Our target was a Cro/CI family transcriptional regulator from Acetobacter.

Target sequence: MARNRDTKRPPCVQAAINQAGGVLALAKIVGVTPQAVSQWRIVPAHHVHTLSEALKLPLCELLPKRTPAQERA

Starting antibody Fv, with each chain numbered sequentially: VH: QVQLVESGGGLVKPGGSLRLSCVSSGFTISSYGISWVRQAPGGGLEWVANIYTDGGEMYYVDSVKGRFTSSRDNTKNSLFLQLNSLRAEDTGIYYCTRNAVDEMNWGQGTLVTVSS VL: DVVLTQSPLSLPVILGQPASISCRSSQSLLNDLGYNLLNWFQQRPGQSPRRLIYKASSRASGVPERFSGSGSGTDFTLEISRVEAEDVGIYYCMQDLQLPETFGQGTKVEIK

Backbone model:
Amino acid sequence: MARNRDTKRPPCVQAAINQAGGVLALAKIVGVTPQAVSQWRIVPAHHVHTLSEALKLPLCELLPKRTPAQERA
Amino acid sequence: QVQLVESGGGLVKPGGSLRLSCVSSGFTISSYGISWVRQAPGGGLEWVANIYTDGGEMYYVDSVKGRFTSSRDNTKNSLFLQLNSLRAEDTGIYYCTRNAVDEMNWGQGTLVTVSS
Amino acid sequence: DVVLTQSPLSLPVILGQPASISCRSSQSLLNDLGYNLLNWFQQRPGQSPRRLIYKASSRASGVPERFSGSGSGTDFTLEISRVEAEDVGIYYCMQDLQLPETFGQGTKVEIK
Repeated sequence: MARNRDTKRPPCVQAAINQAGGVLALAKIVGVTPQAVSQWRIVPAHHVHTLSEALKLPLCELLPKRTPAQERA
Repeated sequence: QVQLVESGGGLVKPGGSLRLSCVSSGFTISSYGISWVRQAPGGGLEWVANIYTDGGEMYYVDSVKGRFTSSRDNTKNSLFLQLNSLRAEDTGIYYCTRNAVDEMNWGQGTLVTVSS
Repeated sequence: DVVLTQSPLSLPVILGQPASISCRSSQSLLNDLGYNLLNWFQQRPGQSPRRLIYKASSRASGVPERFSGSGSGTDFTLEISRVEAEDVGIYYCMQDLQLPETFGQGTKVEIK
């Protein structure tokens, strides 16, 4: 069943999922449930270094970006 | 260097209990998901548990659900697997493993023998 | 549960010859990103398993180029282009598309 997929998954979370090869793959690396990964609004701070190491991604790719409003300030 | 070392195996009678340990070096065990994989005497491998870091529900294969539980001691960089109500079919070598995208680390294993 | 069936279960080989092991899955291992989540492991005598291949065709770090994986969906193959003495052992396929992760029965590779 197709559902209205929540487009709110942040780019940093999606980048981690893509690099790991899927939600389950990412979940197994940091030892959380796949359901928890699916609900992430940010990469949790305590996982950022582990994911940077395990996925070979720069830390900046795993951190939230400033919003357009913040950039104009 | 990443290393994992299992211990706590031994010989027990059916219905008995053992507590397995997984001690890491070269990484912080509390930062990674750890899995337990066992190998039967005939060589078959079975993924038995995924041990979570965030206090979520641990995943156990149906054959061990309700009998195996896990805990952590982060001050000792250790993870434990409590094996209760052991059966002959639980006999095997138990490995703890760490996963990354292109690398997987295994310990040397600890032998559990369940026999009358 | 996903069932993985390996063939052959026993594979005698001659040094320098190619070898091939098949793994068939009871369901597709393709995920929503287009990856086939099948792994190959090697276990040398007296050692712990080590991963050779992940995502059906990607070699893990430190794995010699003579090992290659192929296939998609339900049918997968591990190839050793020229068997060396150190390749003796048991080879397992494993899926990590869904929980519980499951292994094939293993293929024992031995020198004739």

Nothing was measured in a lab: every structure and outcome here came from computational prediction.

## Variant 1: VH V101L

We begin in CDR-H3 with VH V101L, where valine lay against target A20 and L55. Predicted binding was essentially unchanged, so the starting design remained our reference. Leucine kept those contacts, reached target Q19 and made a backbone hydrogen bond with A54. This largely nonpolar patch apparently accepted either side chain.

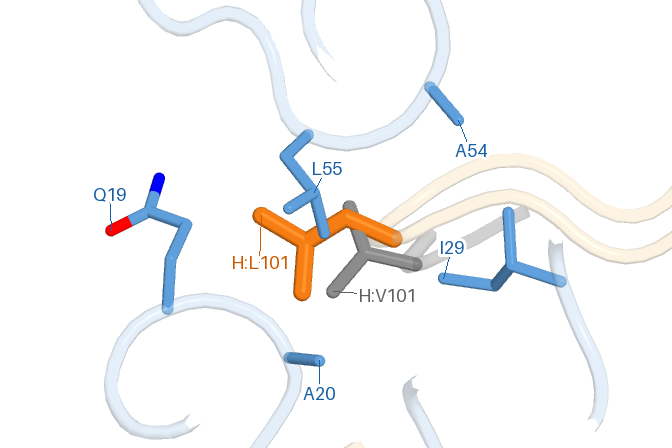
VH V101L near target Q19, A20, A54 and L55, with the old side chain gray, the new one orange and target residues blue. The close-ups each come from a single predicted structure, whose polar contacts are dashed; the description keeps to bonds found in a majority of the models.

## Variant 2: VH T53N and N99V

Next came a pair. In CDR-H2, T53 hydrogen-bonded to the target backbone at V30 and G31, while N99 in CDR-H3 only grazed target K28 and I29. Computed binding went up, and this became the reference.

N53 kept the backbone-to-backbone bond with G31, and V99 still made only light contact. Elsewhere, VH D54 gained hydrogen bonds to target T33, and VH Y32 met target A54. The loops may have settled more favorably, but neither mutation can take the credit alone.

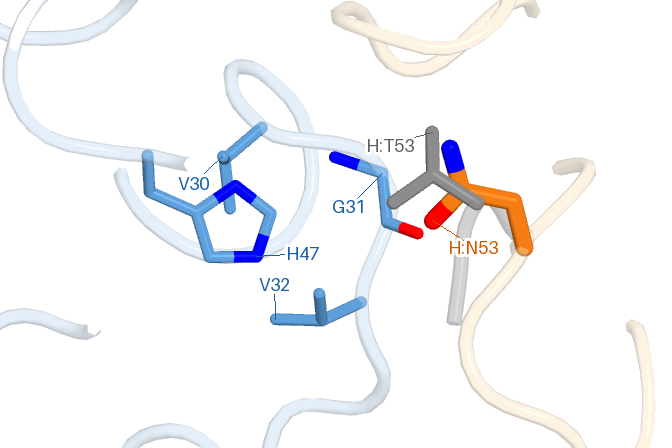
VH T53N beside target V30, G31 and V32.

## Variant 3: VH A100L

One residue along CDR-H3, A100 rested on target A54. With leucine there, predicted binding improved, and the mutation was carried forward. The contacts don't explain why: L100 merely brushed target I29 and A54, and some neighboring interactions disappeared, including the side-chain bond from VH D54 to target T33.

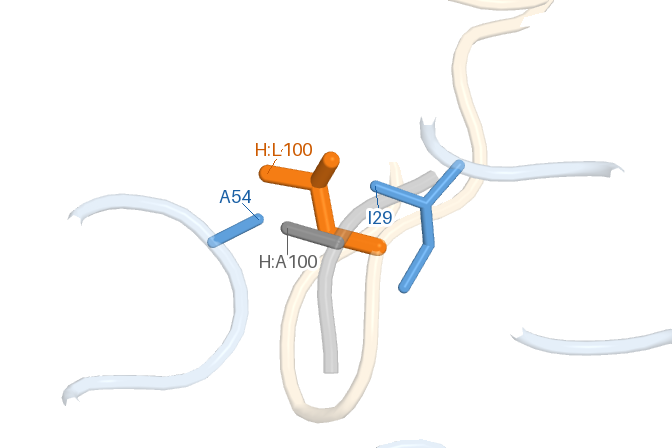
VH A100L with target I29 and A54.

## Variant 4: VH S31Y and N50L

Here two lightly engaged polar residues changed: S31 in CDR-H1, near target I29, V30 and T50, and N50 in CDR-H2, near target K28. Predicted binding was reduced, and the reference stood. Yet the tyrosine settled against T50 and the leucine against K28. One possibility is that leucine, unable to hydrogen-bond, made a poor neighbor for the lysine's charged tip.

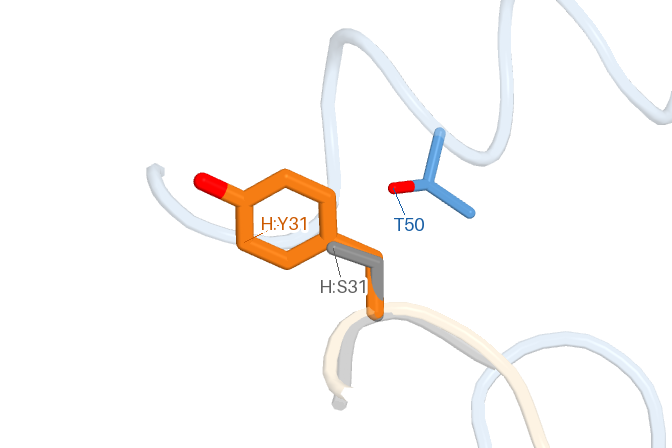
VH S31Y next to target T50.

## Variant 5: VH Y52H and VL Y35V

Now consider two tyrosines. VH Y52 lay along the target's G31–T33 loop, and VL Y35, in CDR-L1, covered target G21. Replacing both left computed binding about level, so neither mutation was kept. Histidine preserved the loop contacts and added a hydrogen bond to the T33 backbone, while valine scarcely reached G21. Either both were tolerated or their effects canceled.

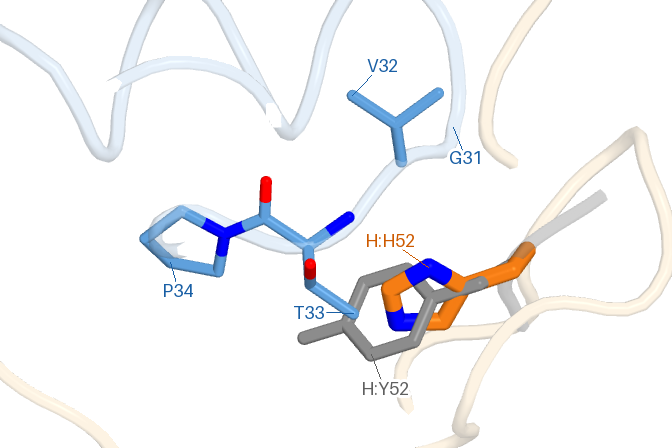
VH Y52H along target G31, V32, T33 and P34.

## Variant 6: VH L100Y

Back in CDR-H3, tyrosine replaced the leucine that skimmed target I29 and A54. Computed binding went down, and leucine stayed. This happened although Y100 pressed against A54 and VH S31 gained a hydrogen bond to target T50. A large, rigid ring may fit poorly beside this helix.

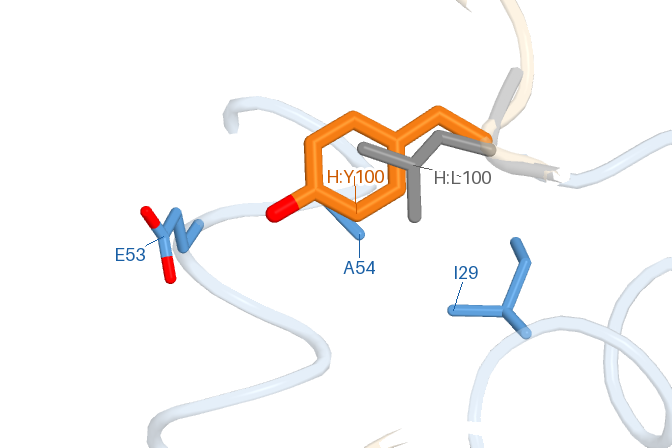
VH L100Y near target I29, E53 and A54.

## Variant 7: VH L100V and VL Y35F

This variant shortened that same leucine, near target I29 and A54, and removed the hydroxyl from the tyrosine over target G21. Predicted binding hardly moved, and we kept the reference. V100 contacted A54, and F35 still covered G21. I'd infer that the hydroxyl mattered little and that a branched aliphatic residue suited VH position 100.

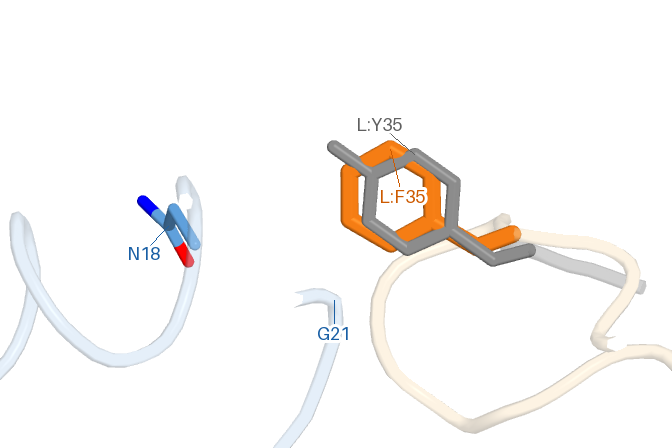
VL Y35F beside target N18 and G21.

## Variant 8: VL L33Q and Q98L

On VL, L33 in CDR-L1 nestled against target I17 and G21, whereas Q98 in CDR-L3 had only glancing contact with target L24. Swapping their residue types reduced predicted binding, so the reference held. Q33 hovered loosely over the surface from target Q14 to G22, and L98 got no firmer hold on L24. Losing the hydrophobic contact with I17 seems the likelier cause.

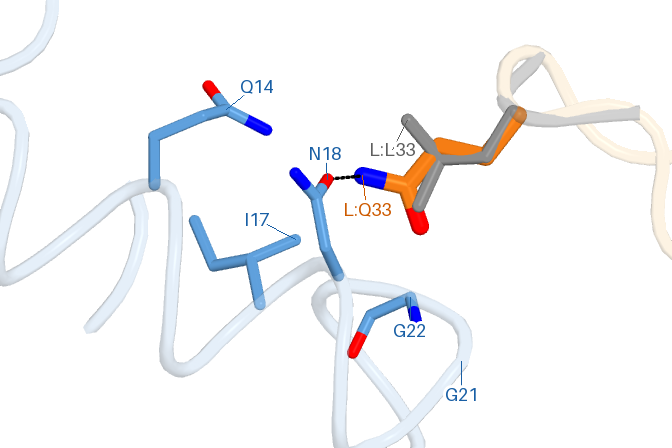
VL L33Q among target Q14, I17, N18, G21 and G22.

## Variant 9: VH V101F and VL D96L

By now VH V101 sat only loosely among target Q19, A20, I29, A54 and L55, and VL D96, in CDR-L3, lay near target L24 and K28. With both mutated, computed binding fell, and the pair was dropped.

F101 leaned on target A54, L55 and K56, and L96 on target A25 and K28. Even so, removing a negative charge near K28 may have been costly, since that aspartate had formed a salt bridge with it in the starting design.

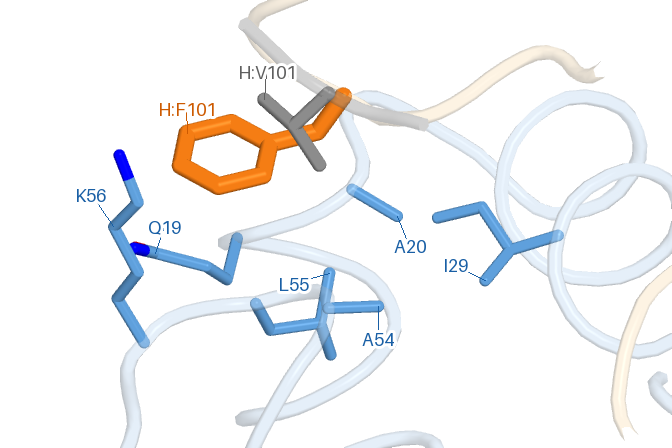
VH V101F near target A54, L55 and K56.

## Variant 10: VH Y32I and VL L97V

In CDR-H1, Y32 rested on target T50 and hydrogen-bonded to E53. VL L97, in CDR-L3, just brushed target L24. The double mutation lowered predicted binding and was set aside. Isoleucine made only faint contacts, losing both the hold on T50 and the bond to E53, while V97 remained peripheral. That points toward the missing tyrosine, without isolating it.

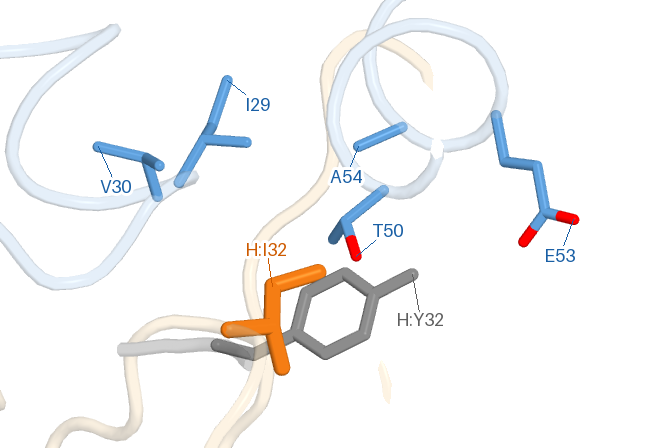
VH Y32I with target I29, V30, T50, E53 and A54.

## Variant 11: VH N53S

In the reference, N53 hydrogen-bonded to the target backbone at V30 and G31. Serine left predicted binding about the same, so asparagine remained. S53 kept those bonds and added another to G31, much as the original threonine had. Exposed backbone here seemed to accept more than one small polar partner.

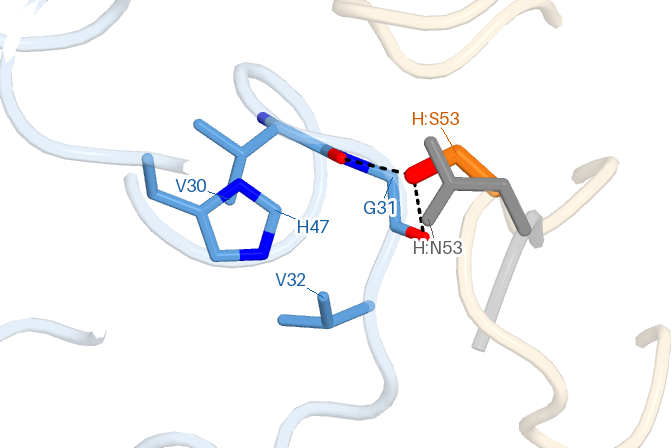
VH N53S beside target V30, G31 and V32.

## Variant 12: VH S31N and Y32F

These CDR-H1 neighbors both faced target T50, S31 lightly and Y32 closely, with the tyrosine also bonded to target E53. Computed binding was effectively unchanged, and the reference stayed. N31 remained loosely engaged, and F32 kept the T50 contact without the E53 bond. VH G33 also gained a backbone bond with target K28. Set beside the isoleucine variant, this suggests the ring mattered more than its hydroxyl.

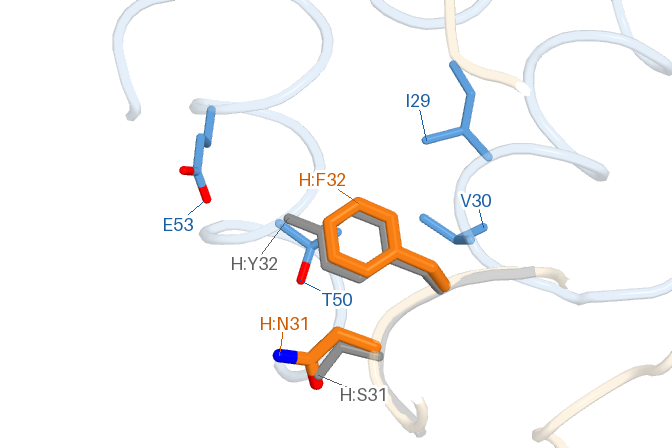
VH Y32F and S31N near target I29, V30, T50 and E53.

## Variant 13: VL L33K

Here the leucine against target I17 and G21 was mutated on its own. Down went computed binding, and leucine was retained. Lysine gave up those contacts and brought a positive charge close to target R9. Repulsion may have contributed, but the thread shared with the earlier glutamine was the loss of a nonpolar partner for I17.

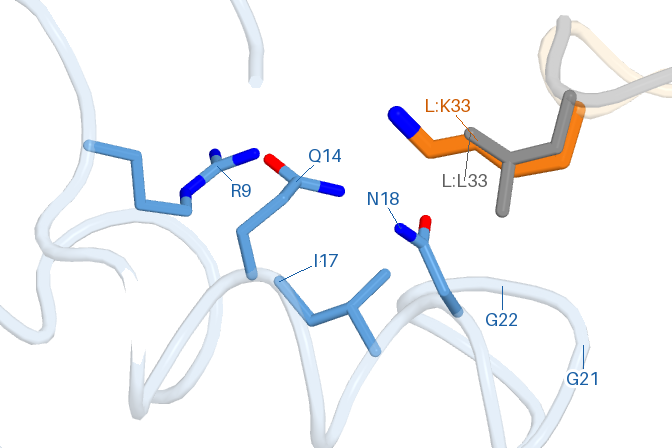
VL L33K near target R9, I17 and G21.

## Variant 14: VH S31K and VL N31S

Each chain changed at its own position 31. The VH serine skirted target I29, V30 and T50, and the VL asparagine hydrogen-bonded to the backbone of target G21. Predicted binding was reduced, leaving the reference in place. The lysine found no firm partner, and the new VL serine lost the G21 bond, perhaps because it was too short. Either could have contributed.

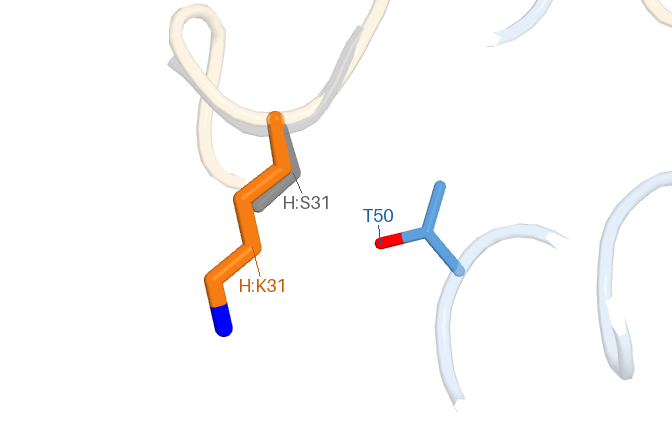
VH S31K next to target T50.

## Variant 15: VH D102E

In CDR-H3, D102 formed a salt bridge with target K56. Lengthening it to glutamate made no real difference to predicted binding, and aspartate stayed. The bridge survived, presumably because the flexible lysine could accommodate either length.

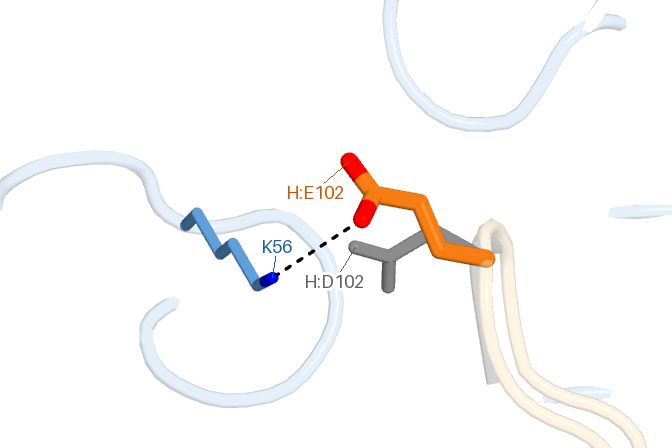
VH D102E with target K56.

## Variant 16: VH D102K and VL L37R

This time the aspartate paired with target K56 had its charge reversed, while L37 in CDR-L1, at the fringe of target G21, became arginine. Computed binding rose, giving us a new reference.

K102 had no lasting contact with the target, but R37 hydrogen-bonded to the G21 backbone. VH S35 and N50 also gained hydrogen bonds to target K28. Arginine's long reach plausibly helped, although the mutations weren't tested separately. The K56 salt bridge was dispensable in this combination.

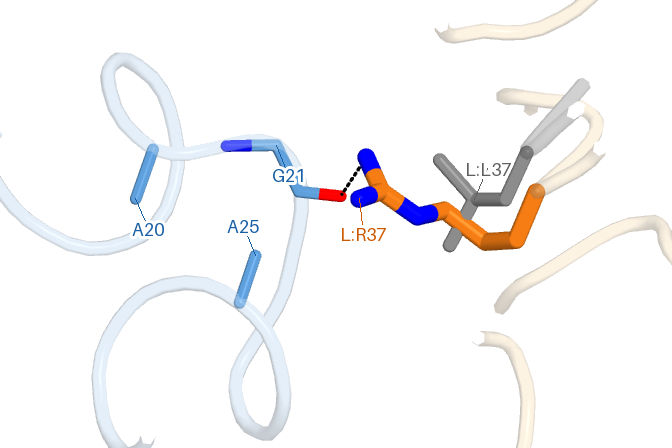
VL L37R near target A20, G21 and A25.

## Variant 17: VH Y52S and L100G

Both mutations made side chains smaller: Y52 lay along target G31, V32 and T33, and L100 sat lightly by target I29 and A54. Predicted binding was sharply reduced, and neither was kept.

Serine held on only to G31, glycine had no stable contact, and VH N53 lost its bonds to target V30 and G31. Removing the ring probably disturbed the fit of CDR-H2, and glycine may also have loosened CDR-H3.

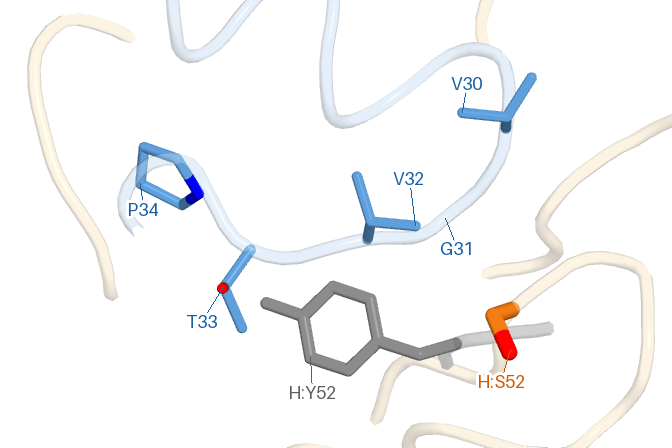
VH Y52S along target V30, G31, V32 and T33.

## What this target wants

The best design was variant 16, carrying VH T53N, N99V, A100L and D102K with VL L37R. Its modelled interface was confident, and its predicted binding was greatly improved over the start.

Final sequence: VH: QVQLVESGGGLVKPGGSLRLSCVSSGFTISSYGISWVRQAPGGGLEWVANIYNDGGEMYYVDSVKGRFTSSRDNTKNSLFLQLNSLRAEDTGIYYCTRVLVKEMNWGQGTLVTVSS VL: DVVLTQSPLSLPVILGQPASISCRSSQSLLNDLGYNRLNWFQQRPGQSPRRLIYKASSRASGVPERFSGSGSGTDFTLEISRVEAEDVGIYYCMQDLQLPETFGQGTKVEIK

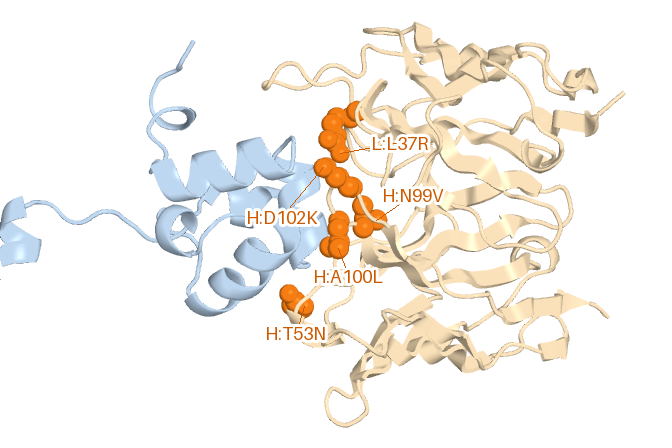
The final complex, with the target pale blue, the binder pale orange and side chains that differ from the start as orange spheres.

So what did the predictions favor? Along the target's V30–T33 stretch, they favored a ring at VH 52 and a small polar residue at VH 53, bonding to exposed backbone. Target T50 suited an aromatic at VH 32, and the surface by I29 and A54 suited leucine, or probably valine, at VH 100.

Around target G21, they favored hydrogen-bond donors with enough reach, VL N31 and R37, together with a hydrophobic VL L33 against I17. Target K28 was held by polar VH S35 and N50 and acidic VL E101, with VH V99 alongside, while VL L99 covered target L24. Several of these residues were never varied, so their roles rest on the modelled structure alone.

The predictions argued against lysine or glutamine at VL 33, tyrosine at VH 100, and shrinking VH 52 and 100 together. More tentatively, avoid replacing the polar and acidic neighbors of target K28 with leucine. And don't judge by added contacts alone, because several variants gained them while computed binding went down.